The target is an addiction module toxin of the HicA family: MRSREVIQLIEADGWYEVEVKGSHHQFRHPTKKGRVTVPHPKTELPKGTVRSILKQAGLIQTGSVASTSVNGGNQ

The starting binder is a nanobody, numbered sequentially along its chain: QVQLVESGGGLVQTGGSLRLSCAASGRTVSDLDMGWFRQAPGKEREFVSSIDKKYGFLFYANSVKGRFTISRDNAKNTVYLQMNSLKAEDTAVYYCAANARDGFLILRRDYYDYWGQGTQVTVSS

Co-folded model of the target and the binder:
Amino acid sequence: MRSREVIQLIEADGWYEVEVKGSHHQFRHPTKKGRVTVPHPKTELPKGTVRSILKQAGLIQTGSVASTSVNGGNQ
Amino acid sequence: QVQLVESGGGLVQTGGSLRLSCAASGRTVSDLDMGWFRQAPGKEREFVSSIDKKYGFLFYANSVKGRFTISRDNAKNTVYLQMNSLKAEDTAVYYCAANARDGFLILRRDYYDYWGQGTQVTVSS
């Protein structure tokens, strides 16, 4: 997944960029606490990096995922 | 060409549980972004939960996290929404949605090209 696509996804949730430190773009949300950091630009982010960003954004949940035949156990 | 049929809606008391099913045909559910949206009377259709086709991450709206669980059964070509600890505010028509195109705008209603007809969930006190 491209870093631009991850940024577009969190922006759709209301995160907005507030700071850039080197390649690290930092985002805030009007009602969610904390910051989200996205390495950018990158032509491909590792799956674990994408998961970490989306977890920081509060978009995916850890520790309560039901198992499926394809994907429920990948946490 | 994808067809989606929801089932499992009904009337339930506050604190109760329901499981919604979305049976898909025309495409394999693991090749689709699969999602649930809901619409209460007089409100816009809002995101509830989804499974993306690229990574299989499980997305949840803040209002349902910890109470709802999305899952997928590839053998039945079906996606489920397990709804626990139901509240009156969960009353809505629930829609299954799917996207087959490239992209990752999982939270957006206009990202999904295929929709079911909806199933009513009513939570009474």

All structures and binding outcomes here are computed predictions, not laboratory measurements.

Is the candidate with aspartate in place of binder Phe57 predicted to be a poorer binder than the starting template?

Result: Yes, a far poorer one. In the template, this CDR2 ring lies against target Lys47, Val50, Arg51, Leu54 and Ile60. With aspartate, no reliable complex emerges, probably because a short, charged side chain cannot cover this largely nonpolar surface.

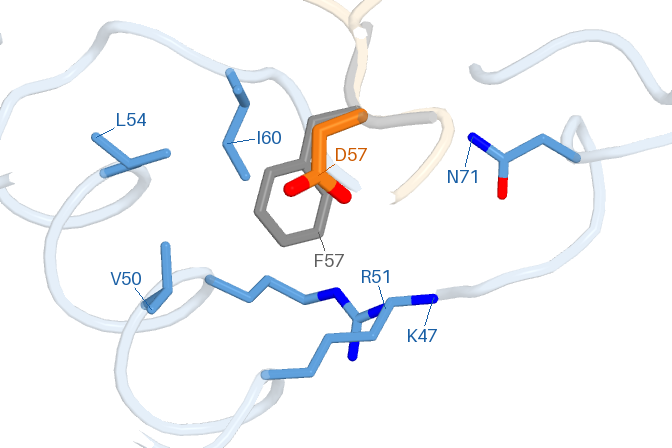
Aspartate (orange) in place of Phe57 (gray), overlaid on the template's pose, with target Lys47, Val50, Arg51, Leu54 and Ile60 (blue). Only one of the repeated predictions is pictured each time, with dashes for its possible hydrogen bonds; a bond that most other predictions lack is treated as absent in the text.

With asparagine in place of binder Phe57 and leucine in place of Phe104, which way does predicted binding move?

Result: Sharply downward. The edits remove the ring at 57 and a CDR3 ring that touches target Met1 and Leu9, leaving the binder's placement uncertain. The previous candidate suggests that losing Phe57 could be enough, but the effects are not separated.

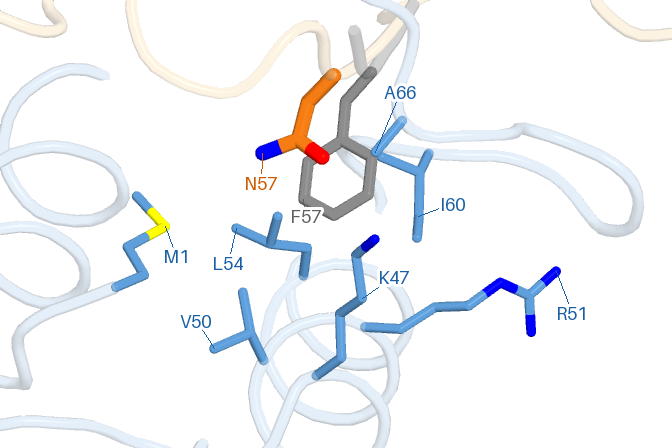
Asparagine in place of Phe57, with target Lys47, Val50, Arg51, Leu54 and Ile60.

Is it true that leucine in place of binder Phe59, with arginine in place of Leu107, weakens predicted binding?

Result: Yes, greatly. Binder Phe59 in CDR2 meets target Leu9, Leu54, Leu59 and Ile60, while Leu107 in CDR3 meets target Leu9, Asp13 and Leu59. The candidate has no dependable pose. A smaller side chain, an added charge or both may disrupt this hydrophobic cluster.

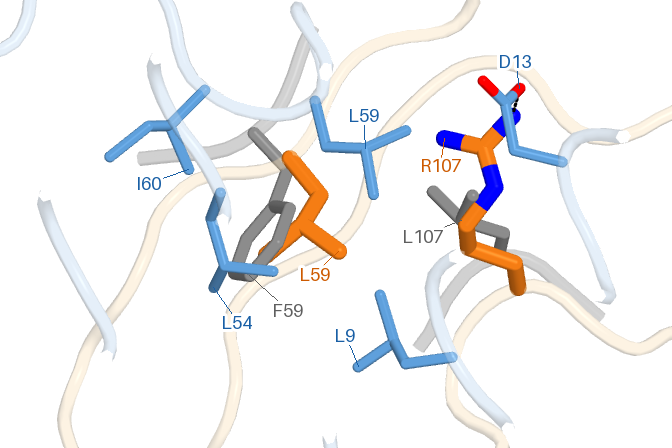
Leucine in place of Phe59 and arginine in place of Leu107, with target Leu9, Asp13, Leu54, Leu59 and Ile60.

Would isoleucine in place of binder Ser30 tighten or loosen the modelled grip?

Result: Neither, likely. This CDR1 position makes no lasting target contact with either side chain, and the template keeps serine.

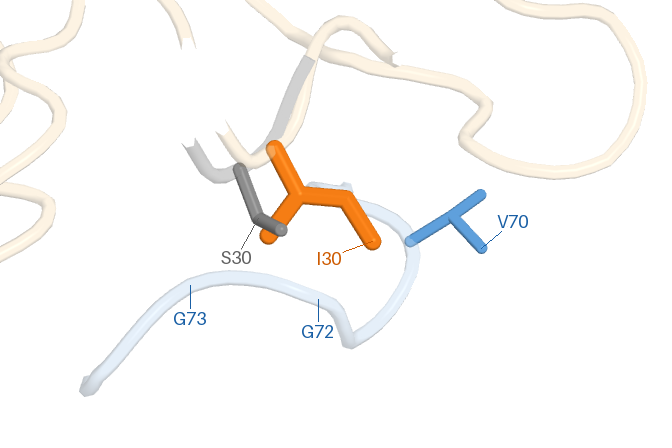
Isoleucine in place of Ser30, with target Val70, Gly72 and Gly73.

Is the binder improved by glutamate in place of its Lys54 and threonine in place of Leu58?

Result: It appears not; predicted binding worsens greatly. In the template's CDR2, Lys54 touches target Met1 and Leu58 touches target Val65. The candidate cannot be placed with confidence, and either the charge reversal or the shorter side chain at 58 could be responsible.

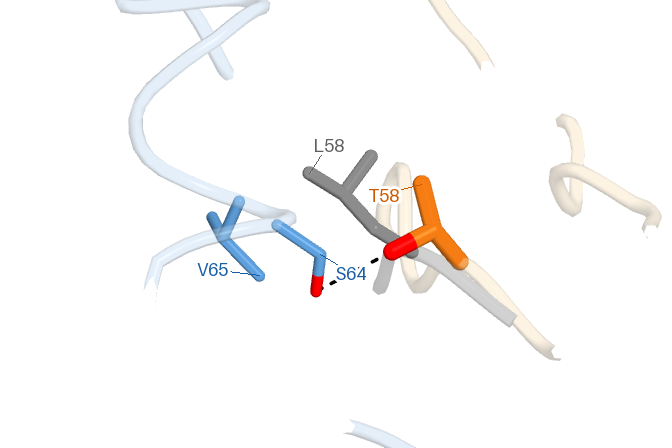
Threonine in place of Leu58, with target Ser64 and Val65.

Suppose the binder had aspartate in place of Gly56 and tyrosine in place of Phe104. Would it bind more poorly?

Result: No, it is predicted to bind better, and it becomes the template. Position 56 in CDR2 has no steady target contact before or after. The ring at 104 keeps target Met1 but loses Leu9. These contacts do not explain the gain, and neither edit can be credited alone.

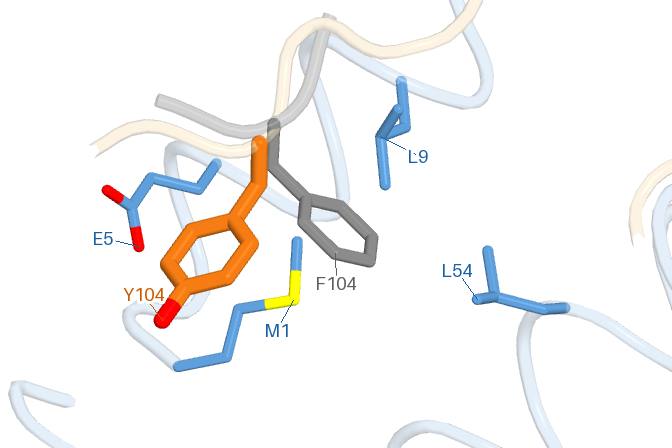
Tyrosine in place of Phe104, with target Met1, Glu5, Leu9 and Leu54.

Is the candidate with tyrosine in place of binder Leu107 a poorer binder than the template?

Result: Yes, far poorer in the prediction. Leucine fits against target Leu9, Asp13 and Leu59, whereas tyrosine yields no convincing complex. The site may be too tight for a bulky ring.

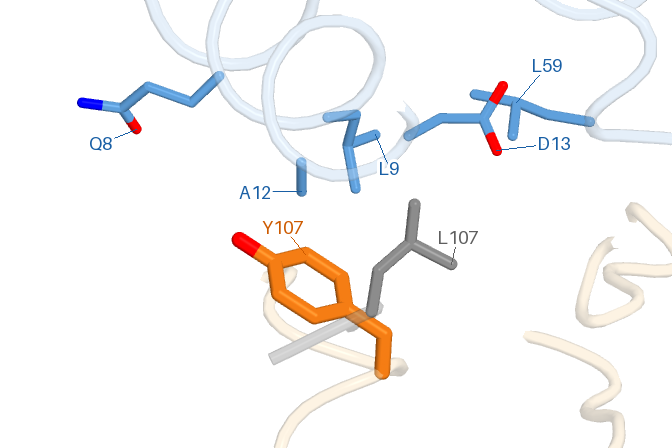
Tyrosine in place of Leu107, with target Gln8, Leu9, Ala12, Asp13 and Leu59.

With threonine in place of binder Asp56 and isoleucine in place of Phe59, what is the direction of any change?

Result: Downward; modelled binding deteriorates greatly. Position 56 still makes no steady contact. Where the ring at 59 reaches target Leu54, Leu59 and Ile60, isoleucine reaches only Leu59, and binder Leu58 loses a backbone hydrogen bond to target Gln61. New contacts elsewhere do not compensate, suggesting that the broad ring helps seat the loop.

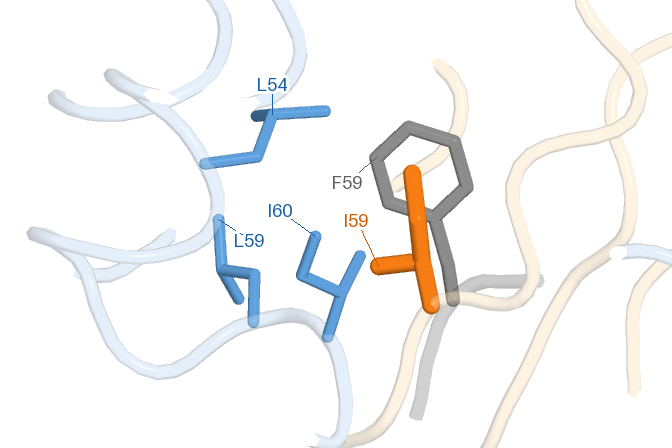
Isoleucine in place of Phe59, with target Leu54, Leu59 and Ile60.

Is it true that arginine in place of binder Lys54, with leucine in place of Arg108, weakens predicted binding?

Result: No, it strengthens it, and both edits enter the template. Lys54 only grazes target Met1, but arginine forms a salt bridge with target Glu5. In CDR3, Arg108 hardly reaches target Ala12, while leucine settles against that small nonpolar residue. Either change could supply the gain.

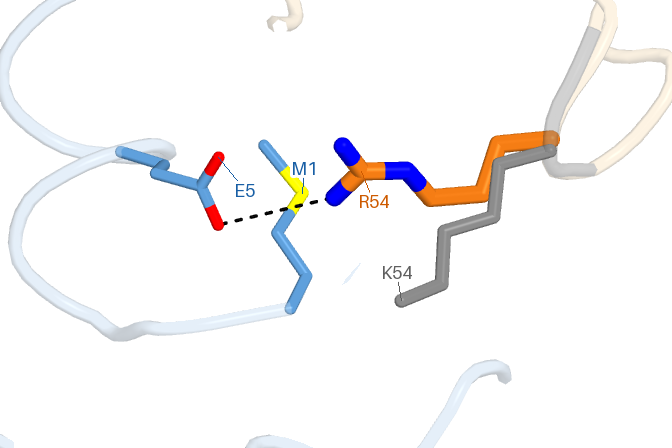
Arginine in place of Lys54, with target Met1 and Glu5.

Would phenylalanine in place of both binder Tyr55 and Leu108 tighten or loosen the modelled grip?

Result: Loosen it greatly. Tyr55 in CDR2 rests on target Met1 and Lys47, and Leu108 on target Ala12; the candidate finds no trustworthy pose. Position 55 may need its hydroxyl, since tyrosine hydrogen-bonds to the Met1 backbone in the starting design, or a ring at 108 may be too large.

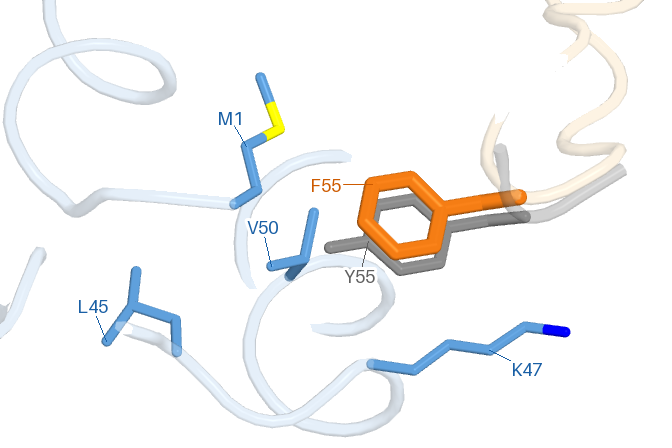
Phenylalanine in place of Tyr55, with target Met1, Leu45, Lys47 and Val50.

Is the binder improved by serine in place of its Phe59 and asparagine in place of Ile106?

Result: It appears not; computed binding is far worse, with no reliable placement. Ile106 in CDR3 only brushes target Leu9, so the likelier cause is that small, polar serine cannot replace the ring against target Leu9, Leu54, Leu59 and Ile60.

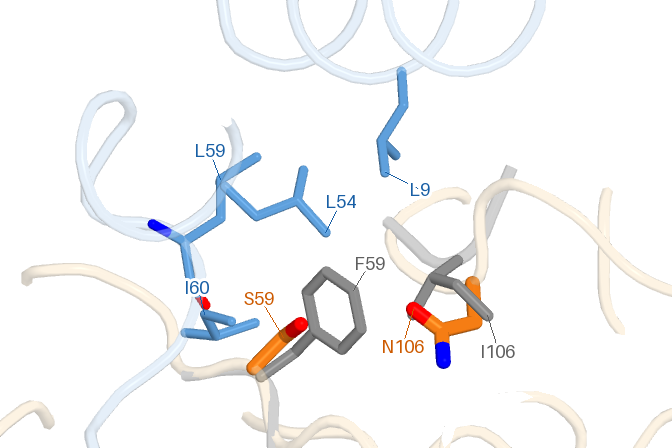
Serine in place of Phe59 and asparagine in place of Ile106, overlaid on the template's pose, with target Leu9, Leu54, Leu59 and Ile60.

Suppose the binder had tyrosine in place of Phe59. Would it become a poorer binder?

Result: No, a better one by prediction, and this is the new template. The ring gives up target Leu9 but keeps Leu54, Leu59 and Ile60. Binder Arg54 gains target Met1, and binder Tyr104 trades target Leu9 for contact with Glu5 and a hydrogen bond to Gln8. The added hydroxyl shows no hydrogen bond to the target, so the benefit may come from these neighbouring adjustments.

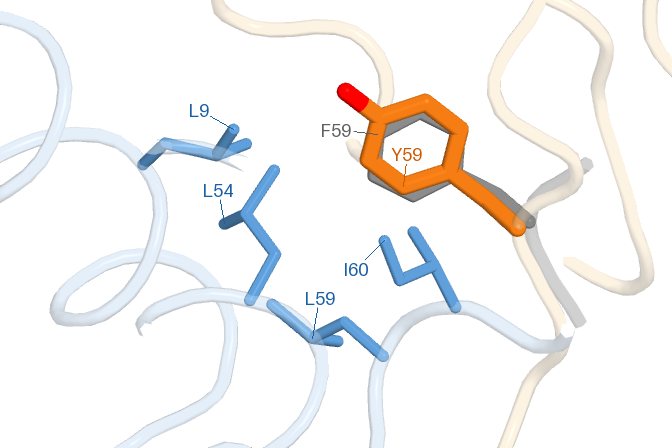
Tyrosine in place of Phe59, with target Leu9, Leu54, Leu59 and Ile60.

Is the candidate with alanine in place of binder Tyr55 a poorer binder than the template?

Result: Yes, it is expected to be far poorer. Alanine loses tyrosine's packing against target Met1 and Lys47 and its hydrogen bond to the Met1 backbone. The binder shifts, and although its Asp56 gains a salt bridge to target Lys47, its Phe57 leaves target Lys47 and Ile60. Tyr55 thus seems to anchor the loop.

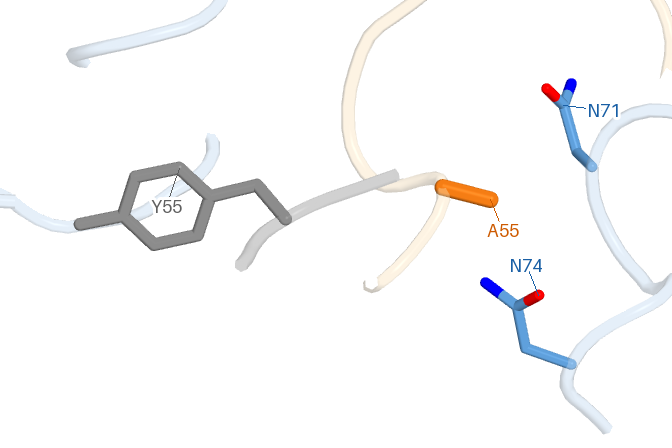
Alanine in place of Tyr55, with the template overlaid on the candidate's pose and target Asn71 and Asn74 drawn.

With phenylalanine in place of binder Tyr104, which way does predicted binding move?

Result: Neither way appreciably, so tyrosine stays. Both rings touch target Met1, Glu5 and Gln8. Only tyrosine hydrogen-bonds to Gln8, so that bond apparently adds little here.

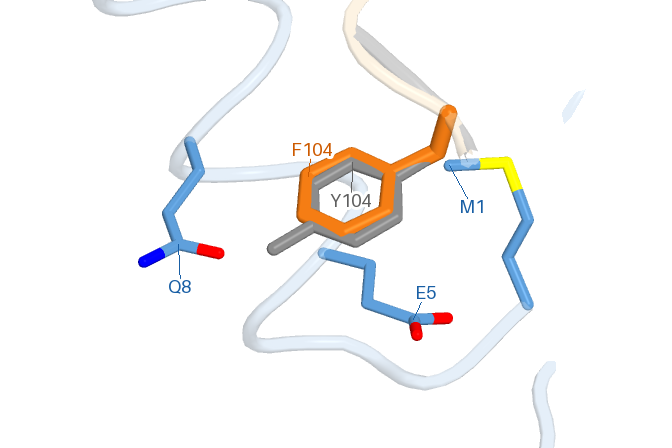
Phenylalanine in place of Tyr104, with target Met1, Glu5 and Gln8.

Is it true that serine in place of binder Asp56, with tyrosine in place of Phe57, weakens predicted binding?

Result: Yes, greatly. Asp56 now rests against target Val65, which serine scarcely reaches. Tyrosine at 57 gains a hydrogen bond to the target Lys47 backbone but loses Val50, and binder Leu58 loses its backbone bond to target Gln61. The hydroxyl may displace the ring, though the edit at 56 could also contribute.

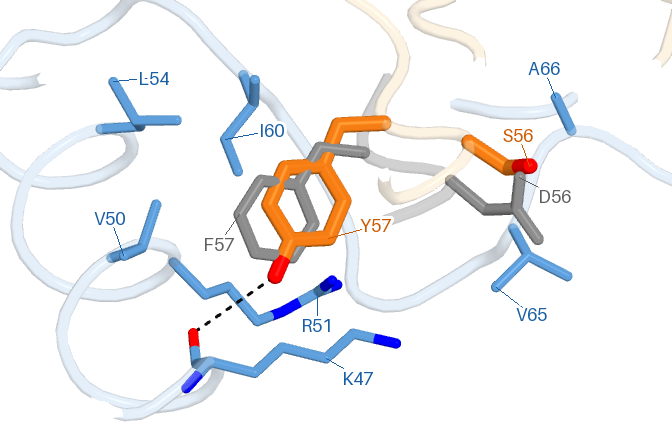
Serine in place of Asp56 and tyrosine in place of Phe57, with target Lys47, Val50, Arg51, Leu54, Ile60 and Val65.

Would threonine in place of binder Leu58, on its own, tighten or loosen the modelled grip?

Result: Loosen it. Leucine touches target Gly63 and pairs backbone to backbone with Gln61. Threonine loses that bond and only skims target Leu59, Ile60 and Gln61, suggesting that the side chain helps position the backbone.

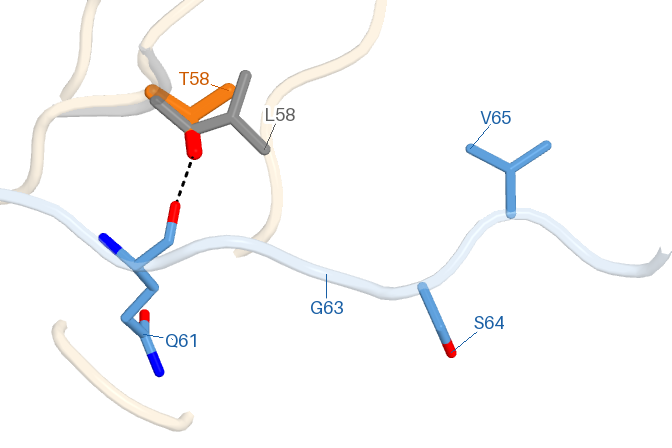
Threonine in place of Leu58, with target Gln61, Gly63, Ser64 and Val65.

The best design carries Arg54, Asp56, Tyr59, Tyr104 and Leu108, and is predicted to bind far better than the start, with a confidently modelled interface: QVQLVESGGGLVQTGGSLRLSCAASGRTVSDLDMGWFRQAPGKEREFVSSIDKRYDFLYYANSVKGRFTISRDNAKNTVYLQMNSLKAEDTAVYYCAANARDGYLILLRDYYDYWGQGTQVTVSS

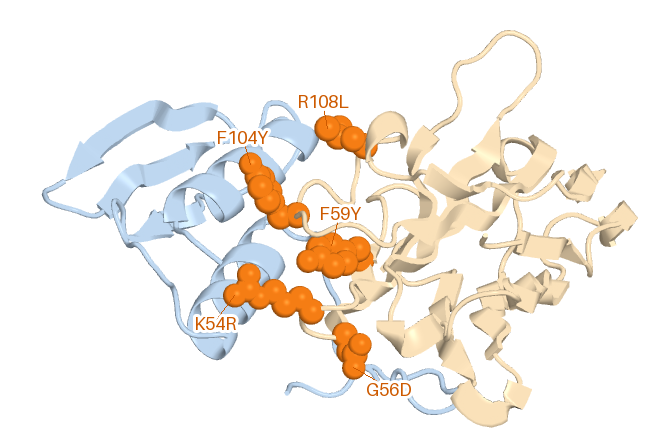
The final complex, with the target pale blue, the binder pale orange and side chains that differ from the start as orange spheres.

The predictions favor an interface built on the binder's CDR2 aromatics: tyrosine at 55 against target Met1 and Lys47, phenylalanine at 57 against the target helix around Val50 and Leu54, and a ring at 59, preferably tyrosine, against target Leu54, Leu59 and Ile60. Binder Leu58 and Tyr60 add backbone hydrogen bonds to target Gln61 and Leu59, respectively.

In CDR3, they favor leucine at 107 beside target Leu9 and accept tyrosine or phenylalanine at 104. Binder Arg54, Asp56 and Leu108 are worth keeping, though each is supported only by paired edits. They disfavor nonaromatic replacements at 55, 57 and 59, threonine at 58 and bulkier residues at 107. An added hydroxyl needs judging site by site: it helps predicted binding at 59, changes little at 104 and accompanies a large loss at 57.